# A nanobody against a Bacillaceae mRNA interferase

The nanobody in this study covers a patch of loops and β-strands on an mRNA interferase from Bacillaceae. The surface is chemically mixed, with aromatic and aliphatic side chains among serines and charged residues. All structures are computed, and every effect on binding is a judgment drawn from the modelled interface, with nothing measured.

Target sequence: MRIKRGNIHYVNFSSNRGSSIQRGVRPALILQCDAGNKHSTTTTVIPISSKQKGLPMHVRIDKSDCKMGELECTSYVFCEQIRVVNQDDVHSKICVVHKNVLERIHTALMIHLGFKKNKEKKEKLATV

Starting nanobody: QVQLQESGGGLVQAGGSLRLSCAASGSISSIPHMGWYRQAPGKQRELLASISKNGIPMYADSVKDRFTISRDNAKNTVYLQINSLKPEDTAVYYCNSIARIGGGGYEIYWGQGTQVTVSS

Structure prediction before any mutation:
């Protein structure tokens, strides 16, 4: 199976439009479950950028977070930009991340989707 | 801006080996990520292997025990050693280059392909 959850690939985000953004090939993490990857013509990905934007749903990944392959630099998974792509738009594999990266992405997605609060909790804590 | 030329294909007996080469030329501004693909008649093009600018390889599960990717950055050339060839490995083999273009973006260049035919 070519496309697996936890792999980072180069992904063409504009192959379906024929616009000037055809040059929008960027690294992205495959998040779709492998049953879906095996049985669909699409997959679900999250774009990765080298630019830090500081949002709570951005997950930092370092070179040490790759168990196979390599990232060129510290990168950020922009979980709010999760989206579906055709599997034909998924190109070369860059690396495979450790399971703990996927766990951090799960938390970041829950924040993005409003299921988990990140920022408001310290002031209501009746502790030291 | 980048031209890729594959070579090293041909007719080979089952169980044999070939070494494919892909030479890059033109406006090469950075060391690119390189990959090898194949396409058999009536099938989709499939990724076989890729290699980072630092020489770190990644392989498709279907070929990881038989194929080896390597690169020589001084010659702007990437290689694919293909061993224990089977008739189902018969395909046109393509290389690609994924090069940074600024602004965090990349551009993909493709070669014209080289035919590999494996006879039983």
């Amino acid at each position: 199976m070519r496309i697996k959850r936890g792999n980072i690939h180069y992904v063409n985000f504009s192959s379906n439009r024929g616009s000037s953004i055809q040059r929008g090939v960027r690294p992205a993490l495959i998040l779709q479950c492998d049953a879906g990857n095996k049985h669909s013509t699409t997959t679900t990905v999250i774009p990765i950028s080298s630019k830090q934007k500081g949002l709570p749903m951005h997950v930092r990944i370092d070179k040490s977070d790759c168990k196979m392959g390599e990232l060129e630099c510290t990168s950020y998974v922009f979980c709010e930009q999760i989206r579906v792509v055709n599997q034909d738009d998924v190109h070369s594999k860059i690396c495979v991340v450790h399971k703990n990266v996927l766990e951090r992405i799960h938390t970041a997605l829950m924040i993005h989707l409003g299921f988990k609060k990140n920022k408001e909790k310290k002031e209501k804590l009746a502790t030291v | 801006q980048v031209q890729l030329q594959e070579s090293g294909g041909g007719l080979v007996q089952a169980g044999g080996s070939l070494r494919l080469s892909c030479a890059a030329s033109g406006s090469i501004s950075s060391i690119p990520h390189m990959g090898w693909y194949r396409q058999a008649p009536g099938k989709q093009r499939e990724l076989l292997a890729s290699i980072s600018k630092n020489g770190i390889p990644m392989y498709a599960d279907s070929v990881k025990d038989r194929f080896t990717i390597s690169r020589d950055n001084a010659k702007n050339t990437v290689y694919l050693q293909i061993n224990s060839l089977k008739p189902e490995d018969t395909a046109v083999y393509y290389c690609n280059s994924i090069a940074r273009i600024g602004g965090g973006g990349y551009e993909i260049y493709w070669g014209q392909g080289t035919q590999v035919t494996v006879s039983s």

Residues are numbered sequentially along each chain, without an antibody numbering scheme. At the outset, the binder's CDR3 loop runs along the target from Arg23 to Pro27, CDR2 lies by target residues Met68 to Glu70, and CDR1 meets the target's Tyr10. Every edit is made in the binder, and each mutant is built on the best design so far and compared with it.

## Gly105 to Asp

If Gly105 to Asp is tested, it should come out about level with the starting design. Both residues only graze the target's Val25 and Arg26, so the new CDR3 carboxylate finds no partner. Elsewhere, binder residues 108 to 110 gain contacts with the target's Ser20 to Gln22, while CDR2 loses hydrogen bonds to Glu70 and Lys93. These shifts may offset each other, and the edit is not kept.

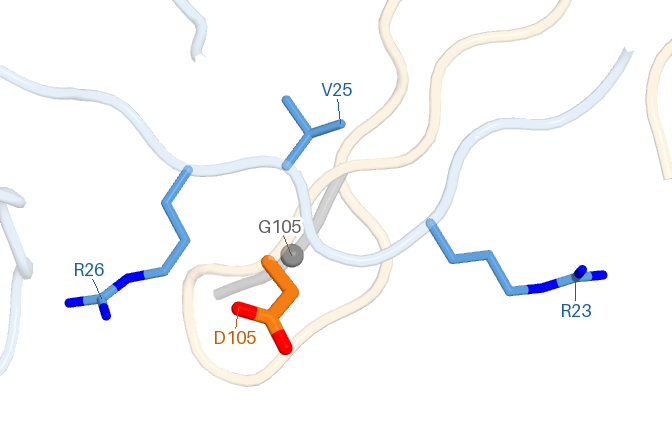
Gly105 to Asp beside target Arg23, Val25 and Arg26, with the old residue in gray, the new in orange and the target in blue. Dashes in these pictures mark polar contacts in a single prediction; a bond that most other predictions lack is treated as absent in the text.

## Gly104 to Asp

Under Gly104 to Asp, predicted affinity goes up. This CDR3 glycine offers only a backbone hydrogen bond to the target's Arg26. Aspartate instead rests against target Ser49 and hydrogen bonds to Ser49 and Ser50, including the backbone of Ser50. A carboxylate is a good acceptor for hydroxyl and amide groups, which probably explains the gain. This mutant becomes the best design so far.

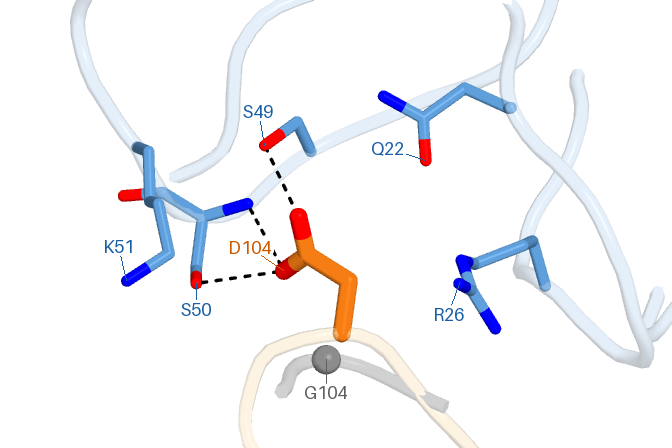
Gly104 to Asp with target Arg26, Ser49, Ser50 and Lys51.

## Met58 to Phe and Gly105 to Leu

With Met58 to Phe and Gly105 to Leu, the binder likely ranks above the best design so far. In CDR2, Phe58 keeps methionine's contacts with target Met68, Gly69, Lys93 and Ile94, though not Cys95. In CDR3, Leu105 settles against target Gly24, where glycine made little contact with anything. Added nonpolar burial may outweigh a lost salt bridge between binder Asp61 and target Lys4, but this mutant alone cannot divide the credit. Both edits are carried forward.

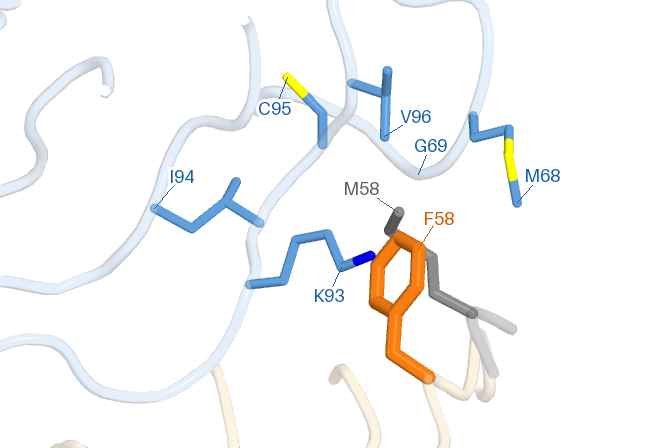
Met58 to Phe among target Met68, Gly69, Lys93, Ile94 and Cys95.

## Ser52 to Phe and Asp104 to Glu

Tested together, Ser52 to Phe and Asp104 to Glu should come out far behind the best design so far. Ser52 in CDR2 only skims the target's Glu70, whereas phenylalanine presses against Gly69 and Ile94. Glu104 preserves the hydrogen bonds to both target serines but leans on Lys51 instead of Ser49.

Binder Ser30, Pro32 and His33 gain contacts, but His33 loses its hydrogen bond to target Tyr10, Lys53 its salt bridge to Glu72, and Ile56 its contact with Glu70. The larger side chains may shift the loops, though neither edit can be singled out. Both are dropped.

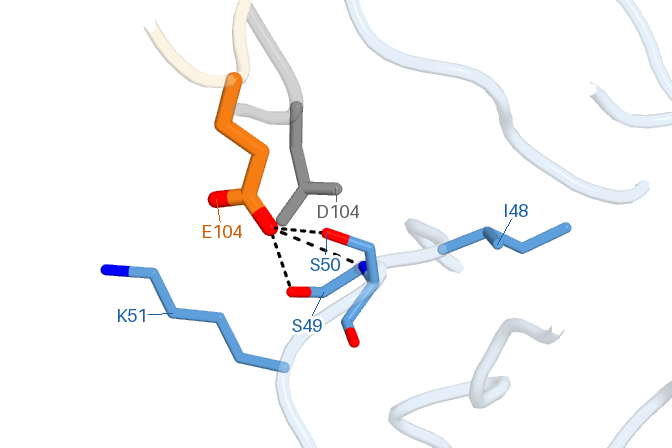
Asp104 to Glu beside target Ile48, Ser49, Ser50 and Lys51.

## Ser52 to Asp, Ile56 to Lys and Ile98 to Val

Under Ser52 to Asp, Ile56 to Lys and Ile98 to Val, affinity is expected to fall. Asp52 finds no lasting partner. In CDR2, Ile56 lies against the target's Gly69 and Glu70, but lysine merely brushes Gly69 and forms no salt bridge with the glutamate. Val98 in CDR3 still meets target Tyr10. Binder Asn54 and Phe58 also lose packing, and His33 its hydrogen bond to Tyr10. A looser CDR2 is a plausible cause, and none of the edits is kept.

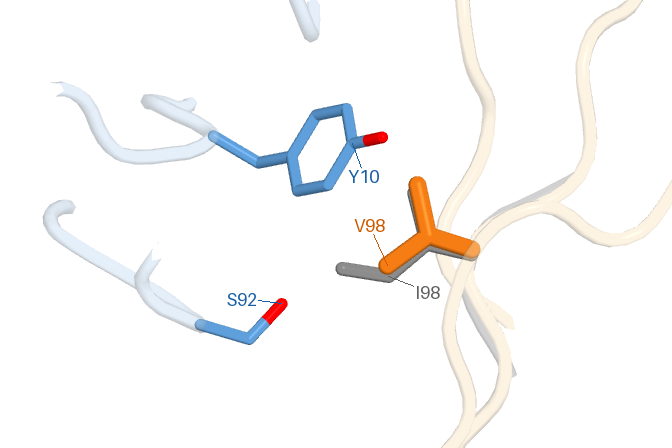
Ile98 to Val near target Tyr10 and Ser92.

## Tyr106 to Phe

With Tyr106 to Phe, the binder likely ranks alongside the best design so far. Either CDR3 ring sits against the target's Tyr10, Val25 and Pro27, and the backbone hydrogen bond to Val25 persists. The hydroxyl therefore seems dispensable on this largely nonpolar patch. Tyrosine stays.

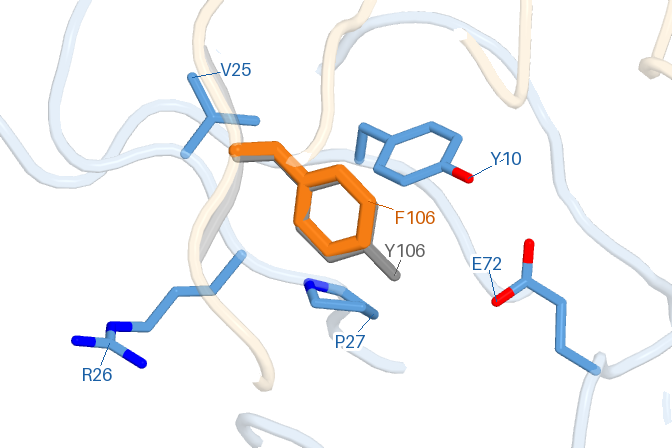
Tyr106 to Phe with target Tyr10, Val25 and Pro27.

## Asp104 to Arg

If Asp104 to Arg is tested, it should finish behind the best design so far. Arginine hydrogen bonds to target Ser50 and forms a salt bridge with Glu72, which binder Tyr106 now also reaches. However, it gives up Ser49 and the Ser50 backbone, and binder His33 and Trp110 lose hydrogen bonds to target Tyr10 and Gln22. A long, positive donor apparently cannot replace a compact acceptor here, even with a new charge pair. Asp104 remains.

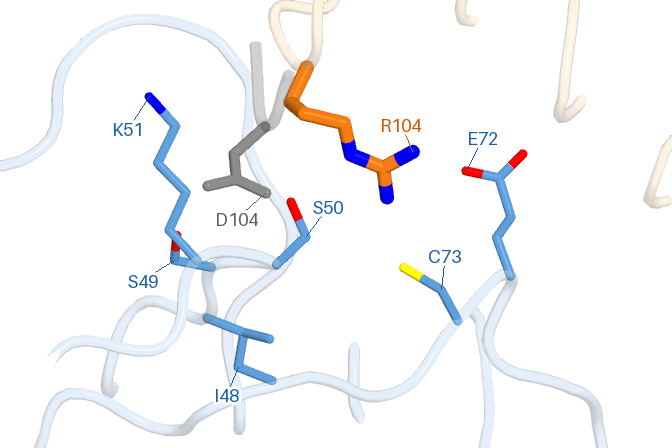
Asp104 to Arg with target Ser49, Ser50 and Glu72.

## Ile56 to Leu, Asp104 to Asn and Tyr109 to Glu

Under Ile56 to Leu, Asp104 to Asn and Tyr109 to Glu, modelled affinity goes down. Leu56 slips away from the target's Glu70 and only grazes Gly69. The neutral Asn104 still touches target Ser49 but exchanges the serine hydrogen bonds for a bond to the Ile48 backbone. Glu109 in CDR3 meets target Ile21, as tyrosine does. Binder His33 and Trp110 gain packing while Asn54 and Phe58 lose some. Weakening at either 56 or 104 could explain the result, and the set is discarded.

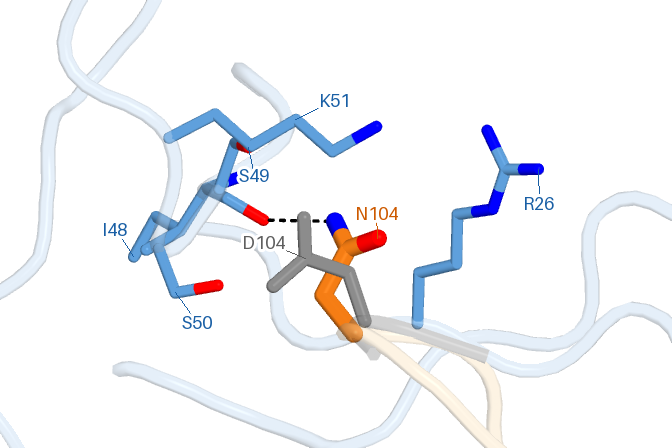
Asp104 to Asn beside target Ile48, Ser49 and Ser50.

## Tyr106 to Leu and Glu107 to Pro

With Tyr106 to Leu and Glu107 to Pro, the binder likely ranks far below the best design so far. Leucine retains target Tyr10 and the backbone bond to Val25, but no longer covers Val25 and Pro27. Next door in CDR3, proline removes Glu107's salt bridge and packing with target Arg23, and its ring may constrain the loop. Either loss could matter, and neither edit is kept.

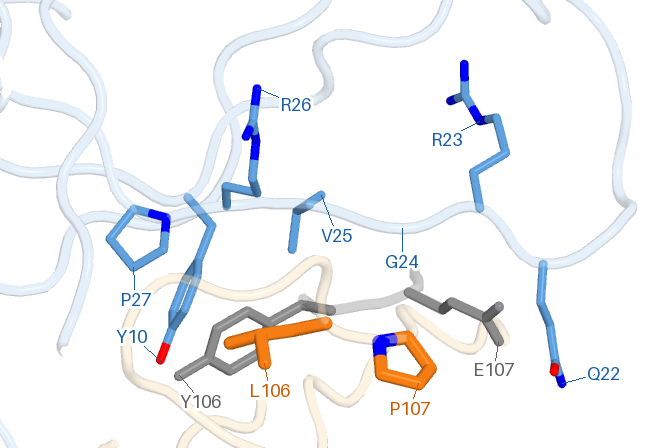
Tyr106 to Leu and Glu107 to Pro along target Tyr10, Arg23, Val25 and Pro27.

## Ile108 to Val

On testing, Ile108 to Val should come out level with the best design so far. The smaller CDR3 side chain still reaches the target's Val25 and His91, and the backbone bond to Gln22 survives, so the missing methyl group seems to matter little. Binder His33 switches a hydrogen bond from target Tyr10 to Ser92, and Trp110 loses its bond to Gln22. Isoleucine stays.

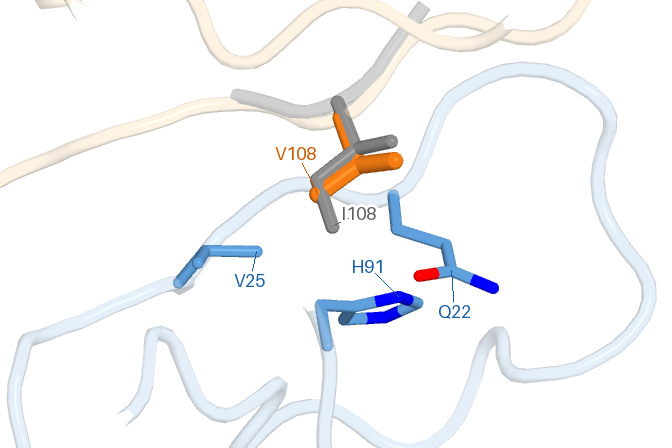
Ile108 to Val with target Gln22, Val25 and His91.

## Phe58 to Met

Under Phe58 to Met, computed affinity drops. This reversal leaves Leu105 in place and so isolates position 58. Both side chains touch the target's Met68, Gly69 and Lys93, but methionine here reaches Cys95 instead of Ile94. A broad, rigid ring probably fits this surface better than a flexible chain. Phe58 is retained.

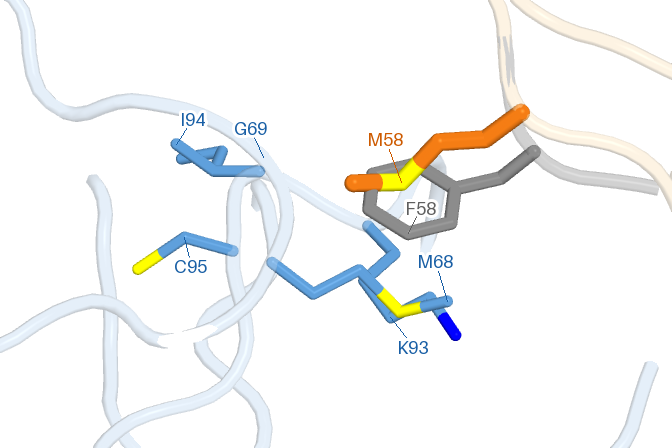
Phe58 to Met among target Met68, Gly69, Lys93, Ile94 and Cys95.

## Ser50 to Glu

With Ser50 to Glu, the binder likely falls below the best design so far. This CDR2 serine is only just in reach of the target, whereas glutamate hydrogen bonds to target Ser92 and the Lys93 backbone. Binder His33 gains contact with Ser92 but loses its bond to Tyr10, and Asn54 and Ile56 lose packing against target Glu70. The new bonds may not repay that disturbance or the cost of stripping water from a charge. Serine stays.

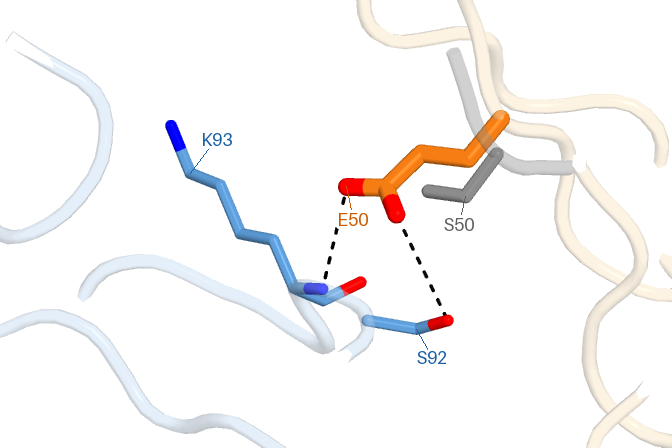
Ser50 to Glu in the binder, beside target Ser92 and Lys93.

## Pro32 to Ala, His33 to Val and Ile108 to Met

If Pro32 to Ala, His33 to Val and Ile108 to Met are tested together, they should come out ahead of the best design so far. In CDR1, Ala32 is as peripheral as proline. Val33 gives up histidine's hydrogen bonds to target Tyr10 and Lys93 but nestles against Tyr10 and Ser92. Met108 keeps isoleucine's contacts and extends its packing to target Asn12 and Gln22.

Binder Asn54 loses packing with target Glu70, and Arg100 its salt bridge to Glu72. Better nonpolar fit may outweigh these losses, although no edit is isolated. All three are carried forward.

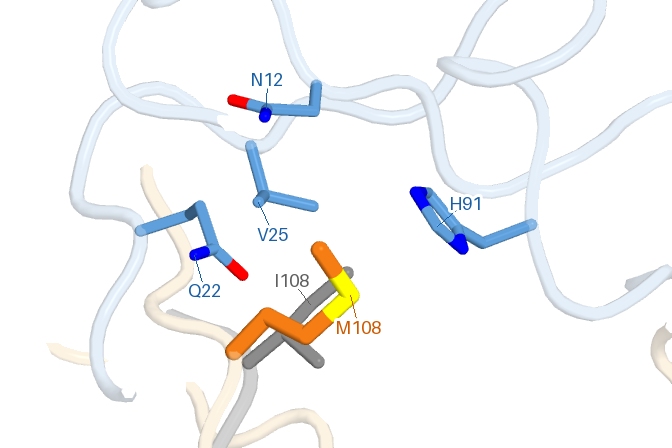
Ile108 to Met with target Asn12, Gln22, Val25 and His91.

## Lys53 to Asn and Glu107 to Asp

Under Lys53 to Asn and Glu107 to Asp, predicted affinity holds roughly steady. Asn53 in CDR2 cannot keep lysine's salt bridge to target Glu72, but binder Arg100 regains one, perhaps compensating. Asp107 pairs with target Arg23 as glutamate does, while binder Leu105 and Met108 lose some packing. The edits are not adopted.

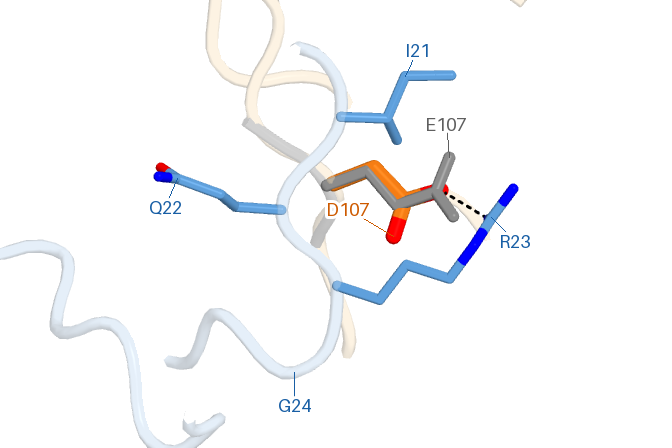
Glu107 to Asp beside target Gln22, Arg23 and Gly24.

## Ile98 to Phe, Asp104 to His and Tyr106 to Leu

With Ile98 to Phe, Asp104 to His and Tyr106 to Leu, the binder likely ranks far below the best design so far. Phe98 spreads from target Tyr10 onto Val25 and His91. His104, however, holds no stable contact, and Leu106 keeps only Tyr10, losing even the backbone bond to Val25. Binder Leu105, Glu107 and Trp110 also shed contacts. CDR3 appears to loosen broadly, with no single edit clearly responsible, and all three are dropped.

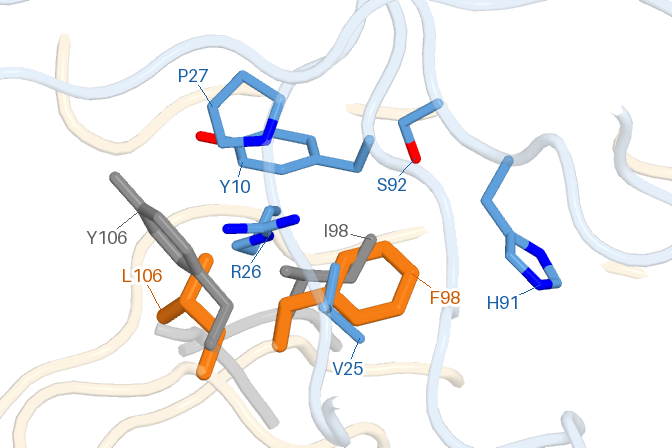
Tyr106 to Leu and Ile98 to Phe with target Tyr10, Val25, Pro27 and His91.

## The best design overall

The best design carries Ala32, Val33, Phe58, Asp104, Leu105 and Met108. It is predicted to bind far better than the starting nanobody, and its interface is modelled with confidence.

Final nanobody: QVQLQESGGGLVQAGGSLRLSCAASGSISSIAVMGWYRQAPGKQRELLASISKNGIPFYADSVKDRFTISRDNAKNTVYLQINSLKPEDTAVYYCNSIARIGGDLYEMYWGQGTQVTVSS

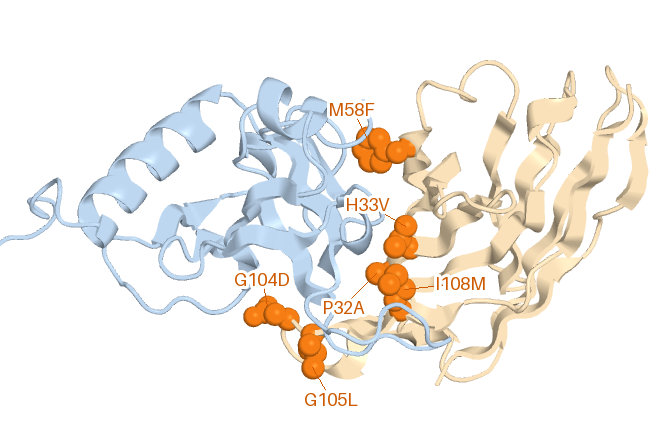
The final complex, with the target in pale blue, the binder in pale orange and the side chains that differ from the start as orange spheres.

## What this target wants from a binder

The predictions favor a CDR3 that lies along the target's Ser20 to Pro27, with backbone hydrogen bonds from binder positions 106, 108 and 110. At 104 they favor aspartate, a short acceptor for target Ser49 and Ser50. At 106, either tyrosine or phenylalanine covers target Tyr10, Val25 and Pro27, and at 107 either acid can pair with target Arg23. Position 108 accepts nonpolar chains of different sizes, with methionine reaching furthest.

In CDR2, the predictions favor phenylalanine over methionine at 58 and, less certainly, isoleucine at 56 against target Gly69 and Glu70. Ala32, Val33, Leu105 and Met108 are supported only as members of combined edits.

The clearest edits to avoid are arginine at 104 and glutamate at 50, which both form new polar contacts yet lower predicted binding. Other replacements at 104, leucine at 106, proline at 107 and larger residues at 52 also warrant caution, although they appear only alongside other changes.